Mutating a minibinder against an HxlR-type helix-turn-helix protein

The starting design is a 93-residue minibinder that lays its second and third helices against the target, an HTH hxlR-type domain-containing protein from Bacteroidota.

Target sequence: MSSEIKIGSSNMDNLQVLAEACDVNAVLGTIGLRWKMQILYCISKDVYQFSKLKKVFPTISDQILGKRISELQQERLITKIQIPETVPQQIKYEVTAKGKELLSIVLDLHFWSQKWTREE

Starting design: ETFLQKLADKLRSVVDTLGPDEISLLFLSIFFASLDIEEYVKNNPDYSEDEVAKAYQLLFDLHSAFDPYENPEDVILDEEVKNKLRKIIAKYQ

Backbone model:
Amino acid sequence: MSSEIKIGSSNMDNLQVLAEACDVNAVLGTIGLRWKMQILYCISKDVYQFSKLKKVFPTISDQILGKRISELQQERLITKIQIPETVPQQIKYEVTAKGKELLSIVLDLHFWSQKWTREE
Amino acid sequence: ETFLQKLADKLRSVVDTLGPDEISLLFLSIFFASLDIEEYVKNNPDYSEDEVAKAYQLLFDLHSAFDPYENPEDVILDEEVKNKLRKIIAKYQ
């Protein structure tokens, strides 16, 4: 068994934690983008059409909402589903497996923080 | 102290505490504030629609403060930016 040996060599590799911390910081920066998590969360709660999202966020401009949706799509956190035989054509957004995993982690972090703040 | 005042006070504390390169934590804090609003509504069936609308409006105002920036994620939270955010929050305190 070699956990001690791996710990020794892993400690040297783990001193490159700054590179891994930069990767985690990039993820934190991604989830900290303006409006991003609010929109992702709404889509996960079946508020998945542009017009319905505007009702949840009545003061958000069409321009800002469209930009955030495009960014979520580019990052593969949501996908657009067109229903081709509807008049007018309806567009539905769905959270991807990637987006669901990210959202779950972020929500768990929030609930963990609330739990331990209340108990302290 | 009302729910709106508590929320605004929490966001003010976040603004006061964040370092200059920590703007993503501000946006994440705004997201967590939106979850707090949802929980408040669920736990207080007699909630004021006006108060909840103002709580959401506070969050929208904070986001909108960054609309002029091409890259909001790169904004430095210096005292000028923080004072702008504090003025927004003060409207709800």

On binder helix 2, F31, F32 and L35 cover a helical surface that includes target M37, Y41, V106, L107 and H110, while D36 and E38 hydrogen-bond to target Q114 and Y41, respectively. Binder F27, H63, F66 and E73 gather around the target's L33–W35 loop, and binder F60 rests on target P58. All structures and outcomes here reflect how a computational model sees the interface; none is a laboratory measurement. Each candidate is compared with the parent sequence, the best design up to that point.

1. H63N, in helix 3, is predicted to be beneficial. Histidine lies against target W35, hydrogen-bonds to target Q38 and makes a backbone hydrogen bond to target R34. Asparagine gives up the Q38 bond but keeps the rest, and binder E73 gains a salt bridge with target R68. The smaller side chain may let this region settle more comfortably. N63 is carried forward.

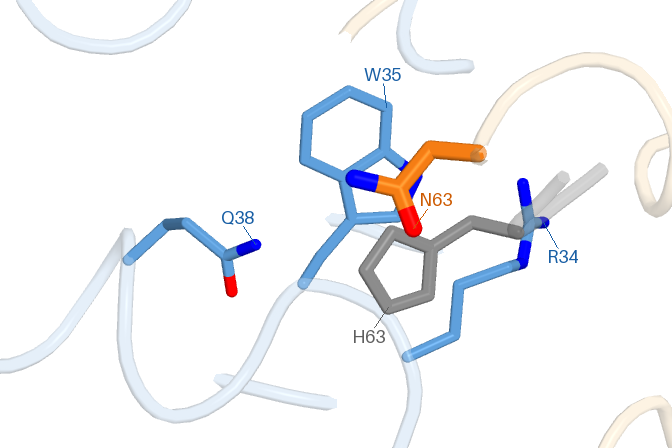
H63N beside target R34, W35 and Q38, with the old side chain in gray, the new one in orange and target residues in blue. Each close-up shows one of several predicted models, with close polar atoms joined by dashes; the discussion ignores those that don't recur across predictions.

2. F27L, in helix 2, ranks far worse. The phenylalanine ring lies along target G32, L33 and R34, whereas the leucine candidate cannot be placed on the target with confidence. Hydrophobicity alone seems insufficient here, and F27 stays.

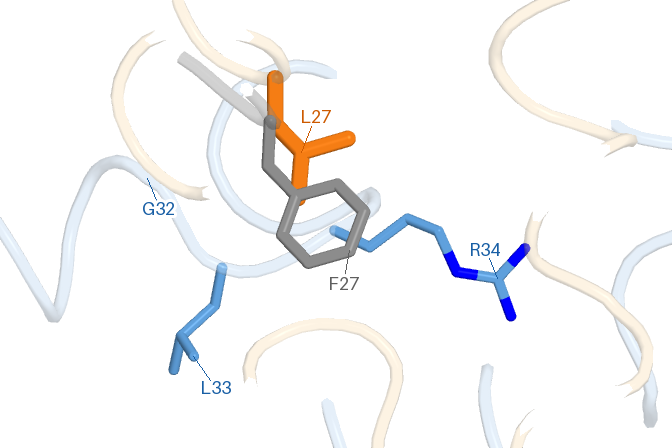
F27L with target G32, L33 and R34.

3. F27Y/F31Y gives a poorer predicted binder. In the parent sequence, F27 follows the target loop and F31 nestles among target M37, Q38, Y41 and V106. With a hydroxyl added to each ring, no reliable pose emerges, and this candidate cannot show which mutation is responsible.

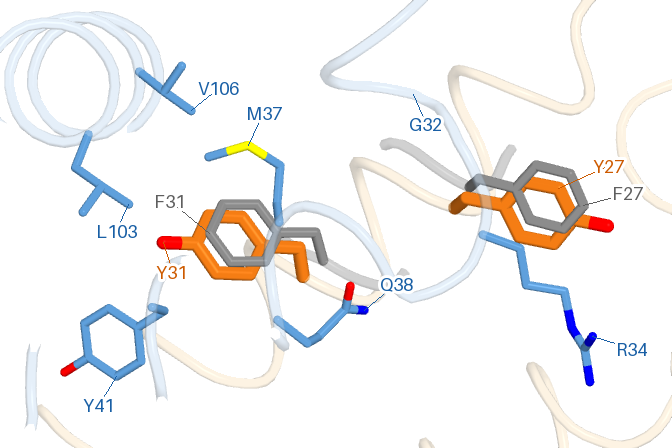
F27Y/F31Y among target residues including G32, R34, M37, Y41 and V106.

4. N63L is predicted to improve binding. Leucine preserves the backbone bond to target R34 and the contact with target W35, and now also packs against R34. It resembles asparagine in shape but is nonpolar, which probably suits the tryptophan ring and the hydrocarbon stem of the arginine. L63 enters the parent sequence.

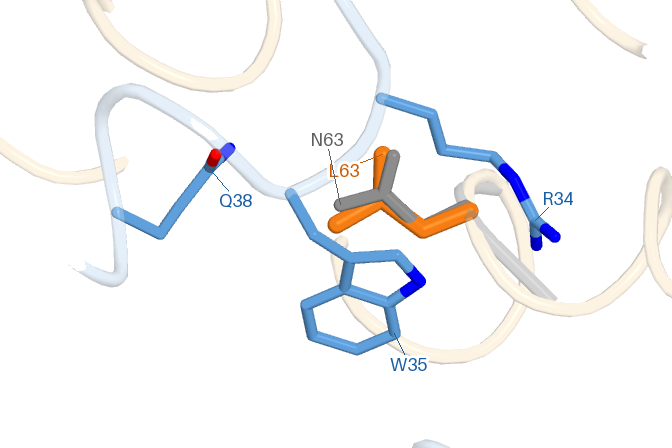
N63L with target R34, W35 and Q38.

5. L63I ranks worse. Isoleucine makes the same backbone bond and touches the same target residues, R34 and W35, so the contacts do not explain the difference. Its branch at the beta carbon may fit this helical site less well. Leucine is retained.

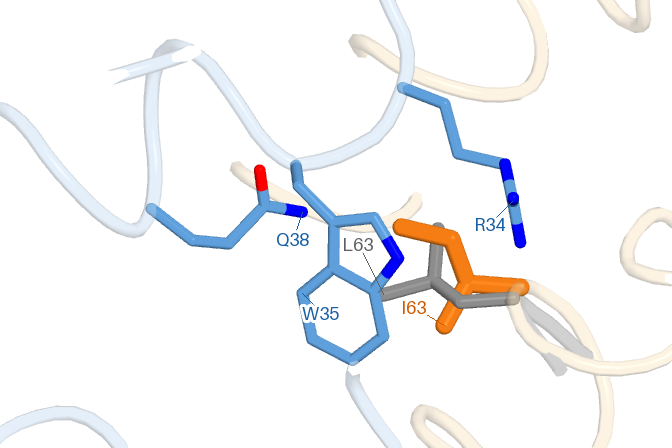
L63I next to target R34, W35 and Q38.

6. F31L/E38D is predicted to be strongly deleterious. The pair removes the ring seated among target M37, Q38, Y41 and V106 and shortens the acid that hydrogen-bonds to Y41. The resulting pose is uncertain. Either helix 2 side chain may now fall short of its partners, but their effects cannot be separated.

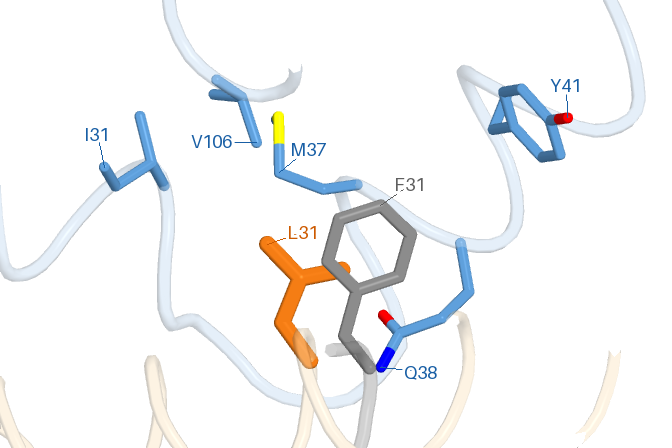
F31L with target I31, M37, Q38, Y41 and V106.

7. F31Y alone yields a much poorer predicted binder. Where phenylalanine fits against target M37, Q38, Y41 and V106, tyrosine leaves the complex without a dependable arrangement. The only addition is a hydroxyl, which suggests that this largely nonpolar pocket lacks the room or a suitable partner for it.

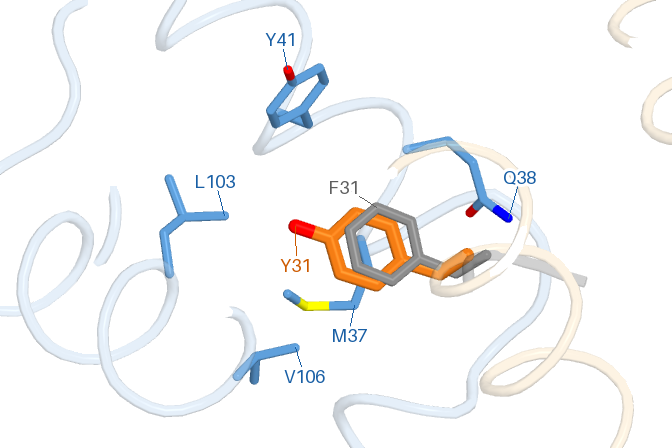
F31Y with target M37, Q38, Y41, L103 and V106.

8. E73D, in a binder loop, ranks better. Glutamate leans on target L33; aspartate does so too, while also hydrogen-bonding to the backbone of target R34 and forming a salt bridge with target R68. Binder L63 loses its packing against R34, but the shorter acid appears to position its charge well enough to compensate. D73 is kept.

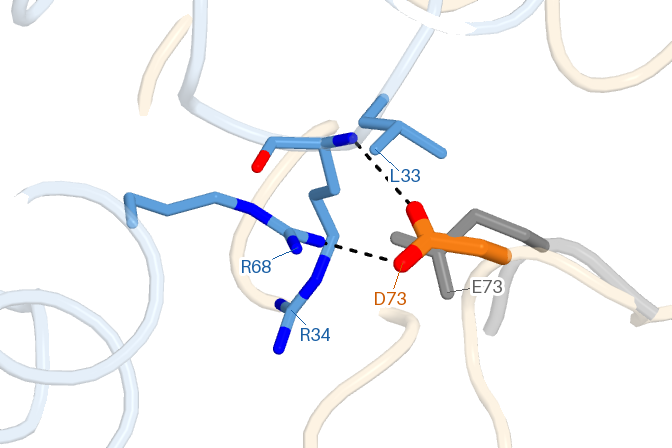
E73D near target L33, R34 and R68.

9. F60W, in helix 3, is predicted to impair binding. Phenylalanine meets the aromatic target residues W35 and F57, and tryptophan keeps both while extending to target Q38. The added contact does not account for the decline, though the larger ring may be awkward to accommodate. F60 remains.

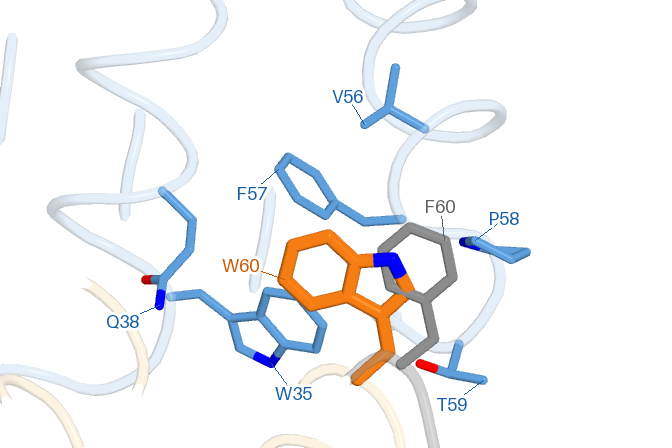
F60W with target W35, Q38, V56, F57, P58 and T59.

10. F27N/E39Q is a better predicted binder. Asparagine covers target G32, L33 and R34 as the ring did, and adds a hydrogen bond to the G32 backbone. Farther along helix 2, E39 has no steady partner, while Q39 just grazes target F111 and Q114. Binder L28 and L63 gain packing against target G32 and R34, respectively, and binder F32 gains a backbone hydrogen bond to target H110. Target R34 loses its contact with binder F66 and its backbone bond to binder D73. The new bond at position 27 could explain why asparagine is accepted where leucine is not, but neither mutation is tested alone. Both are carried forward.

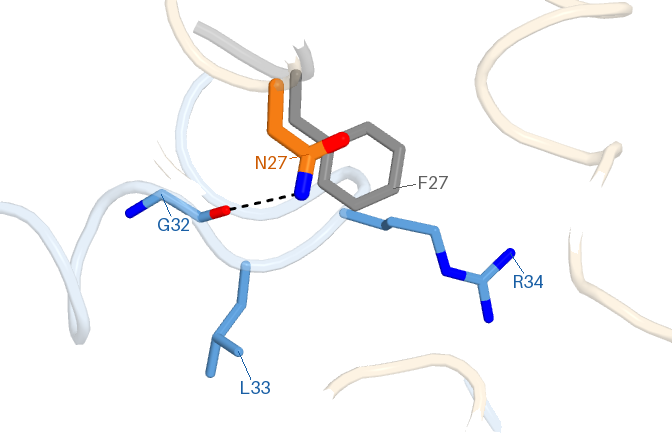
F27N alongside target G32, L33 and R34.

11. S64N, in helix 3, ranks far worse. Both side chains hydrogen-bond to target T59, but the surroundings change. Binder F60 leaves target P58, and target R34 loses its packing with binder L63 and its salt bridge with binder D73, which now approaches the like-charged target E71. Keeping the T59 bond with a longer side chain may displace these neighbors.

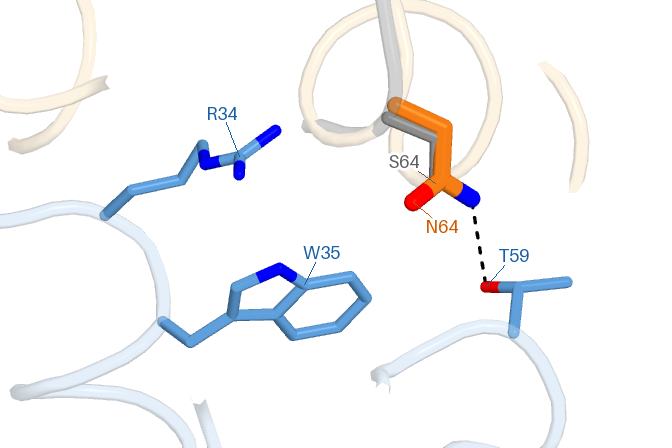
S64N with target R34, W35 and T59, the old binder superimposed on the new pose.

12. S13N/S64N is predicted to impair binding severely. Position 13, in helix 1, makes no steady target contact before or after. N64 keeps the bond to target T59 and also presses against it, but binder F60 parts from target W35, and target R34 loses its packing with binder L63 and its salt bridge with binder D67. Given candidate 11, S64N is probably enough to explain the decline.

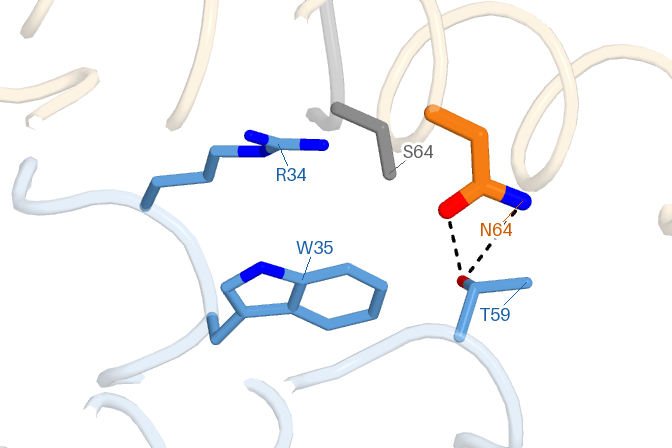
S64N beside target R34, W35 and T59.

13. D36A, in helix 2, is predicted to be deleterious. Aspartate hydrogen-bonds to target H110 and Q114, whereas alanine only brushes H110, and the backbone bond from binder F32 to that histidine also disappears. These polar links likely secure the edge of the hydrophobic patch, and D36 is retained.

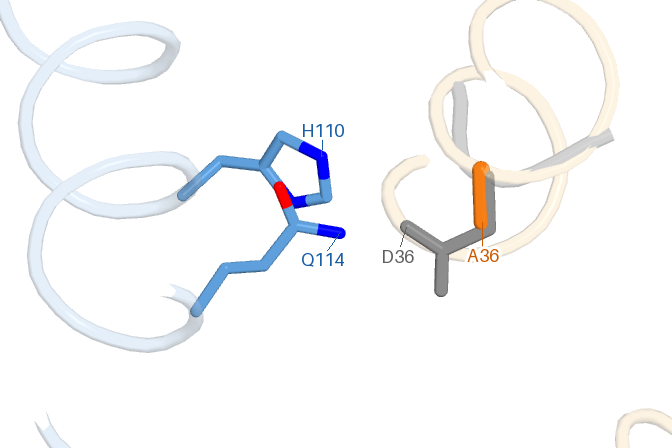
D36A with target H110 and Q114.

14. I30Q, also in helix 2, makes a far poorer predicted binder. Either residue has only glancing contact with target Q38, yet the pose shifts, and binder N27, F60 and L63 lose packing against target L33, W35 and R34, respectively. Isoleucine may support the interface indirectly, perhaps by helping to hold the binder's helices in place.

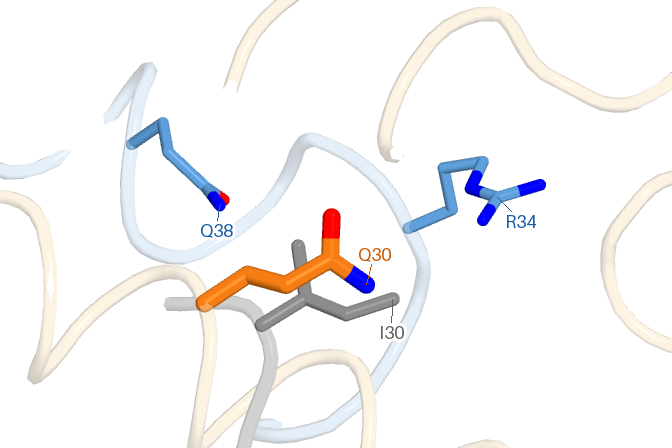
I30Q near target R34 and Q38.

15. I23S/F31I ranks much worse. Binder I23 merely skims target G32, while F31 is surrounded by target M37, Q38, Y41, V106 and L107. The candidate has no trustworthy pose. Loss of the ring is the likelier cause, although a contribution from I23S cannot be excluded.

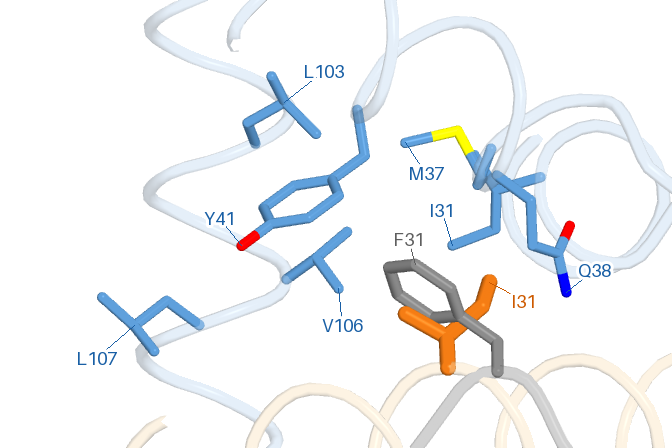
F31I among target residues including M37, Q38, Y41, V106 and L107.

16. L35H, in helix 2, is predicted to be highly deleterious. Leucine sits against target Y41, L107 and H110. Histidine keeps Y41 and L107 but trades H110 for target F111, and binder L28 loses touch with target G32. A flat, polar ring probably matches this mostly hydrophobic surface less well than leucine does.

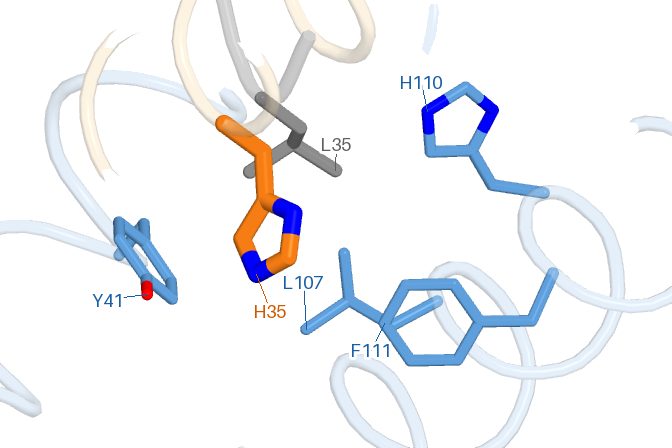
L35H with target Y41, L107, H110 and F111.

17. L63Y gives a poorer predicted binder. Tyrosine keeps leucine's interactions with target R34 and W35 and adds packing and a hydrogen bond with target Q38, while binder F66 regains contact with R34. These gains leave the outcome unexplained. The original histidine also reaches Q38, so this site seems to favor a compact side chain over a ring that makes that bond.

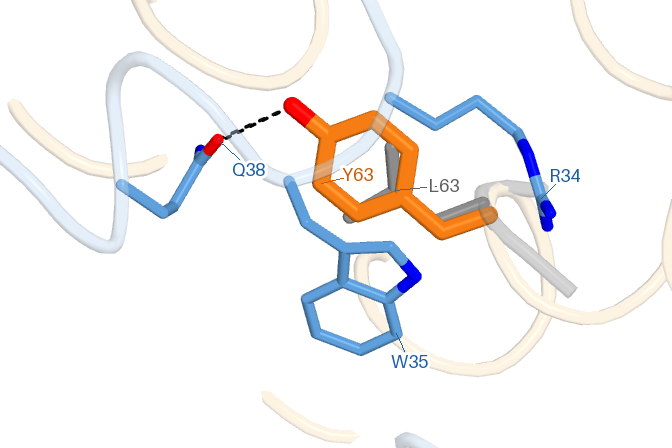
L63Y beside target R34, W35 and Q38.

18. F31Y, now on the updated parent sequence, ranks worse. This time a pose is available: tyrosine still meets target M37, Q38, Y41 and V106, but both it and binder L35 lose target L107. Binder L28 also loses target G32, while binder F32 picks up target L109. The hydroxyl appears to disturb the seating of helix 2.

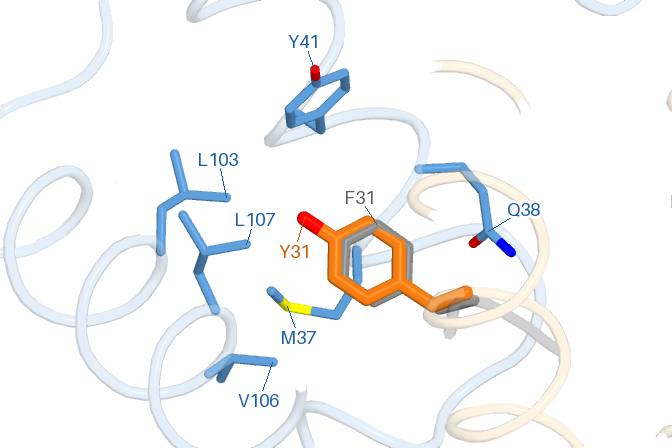
F31Y with target M37, Q38, Y41, L103, V106 and L107.

19. L63I, likewise repeated on this parent sequence, is predicted to impair binding greatly. Isoleucine retains the backbone bond to target R34 and the contact with target W35, but no longer packs against R34. Binder N27 loses target L33, and binder D73 loses its salt bridges to target R34 and K67. Moving the side-chain branch apparently unsettles the wider network around the target loop.

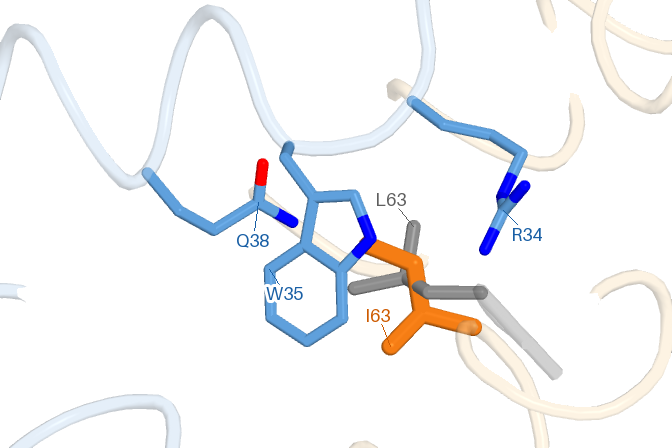
L63I with target R34, W35 and Q38.

The best design overall is candidate 10, which carries F27N/E39Q/H63L/E73D relative to the starting design. It ranks far better than the start, and its interface is predicted with confidence.

Final design: ETFLQKLADKLRSVVDTLGPDEISLLNLSIFFASLDIEQYVKNNPDYSEDEVAKAYQLLFDLLSAFDPYENPDDVILDEEVKNKLRKIIAKYQ

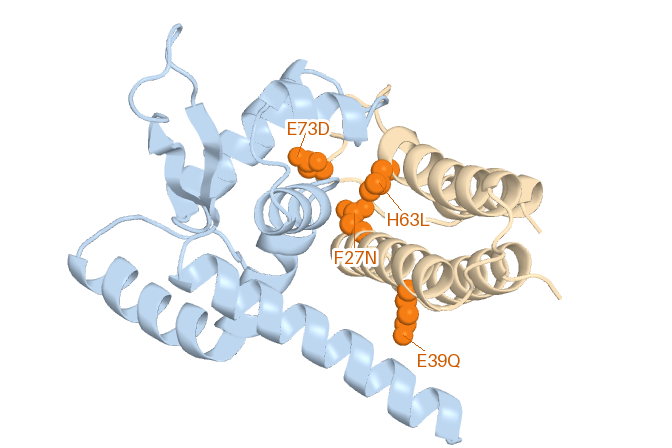
The whole final complex, with the target in pale blue, the binder in pale orange and side chains that differ from the start as orange spheres.

Against this target, the predictions favor a hydrophobic center on binder helix 2: phenylalanine at 31 among target M37, Q38, Y41, V106 and L107, with L35 and F32 alongside. Polar residues border it, binder D36 bonding to target H110 and Q114 and binder E38 to target Y41. Isoleucine is preferred to glutamine at binder position 30 despite its slight contact.

Around the target's L33–W35 loop, they favor compact, well-placed binder side chains: leucine at 63 against target R34 and W35, aspartate at 73 facing target R34, K67 and R68, and asparagine at 27 bonding to the target G32 backbone, the last supported only together with Q39. Binder F60 and a small S64 suit the neighboring target F57–T59 loop.

The changes they disfavor are tyrosine at binder position 31, leucine at 27, histidine at 35, alanine at 36, larger residues at 60 or 64, and isoleucine or a ring at 63. Aliphatic replacements for F31 also fare badly, though only paired mutations test them. As F60W and L63Y show, extra contacts alone do not make a better predicted binder.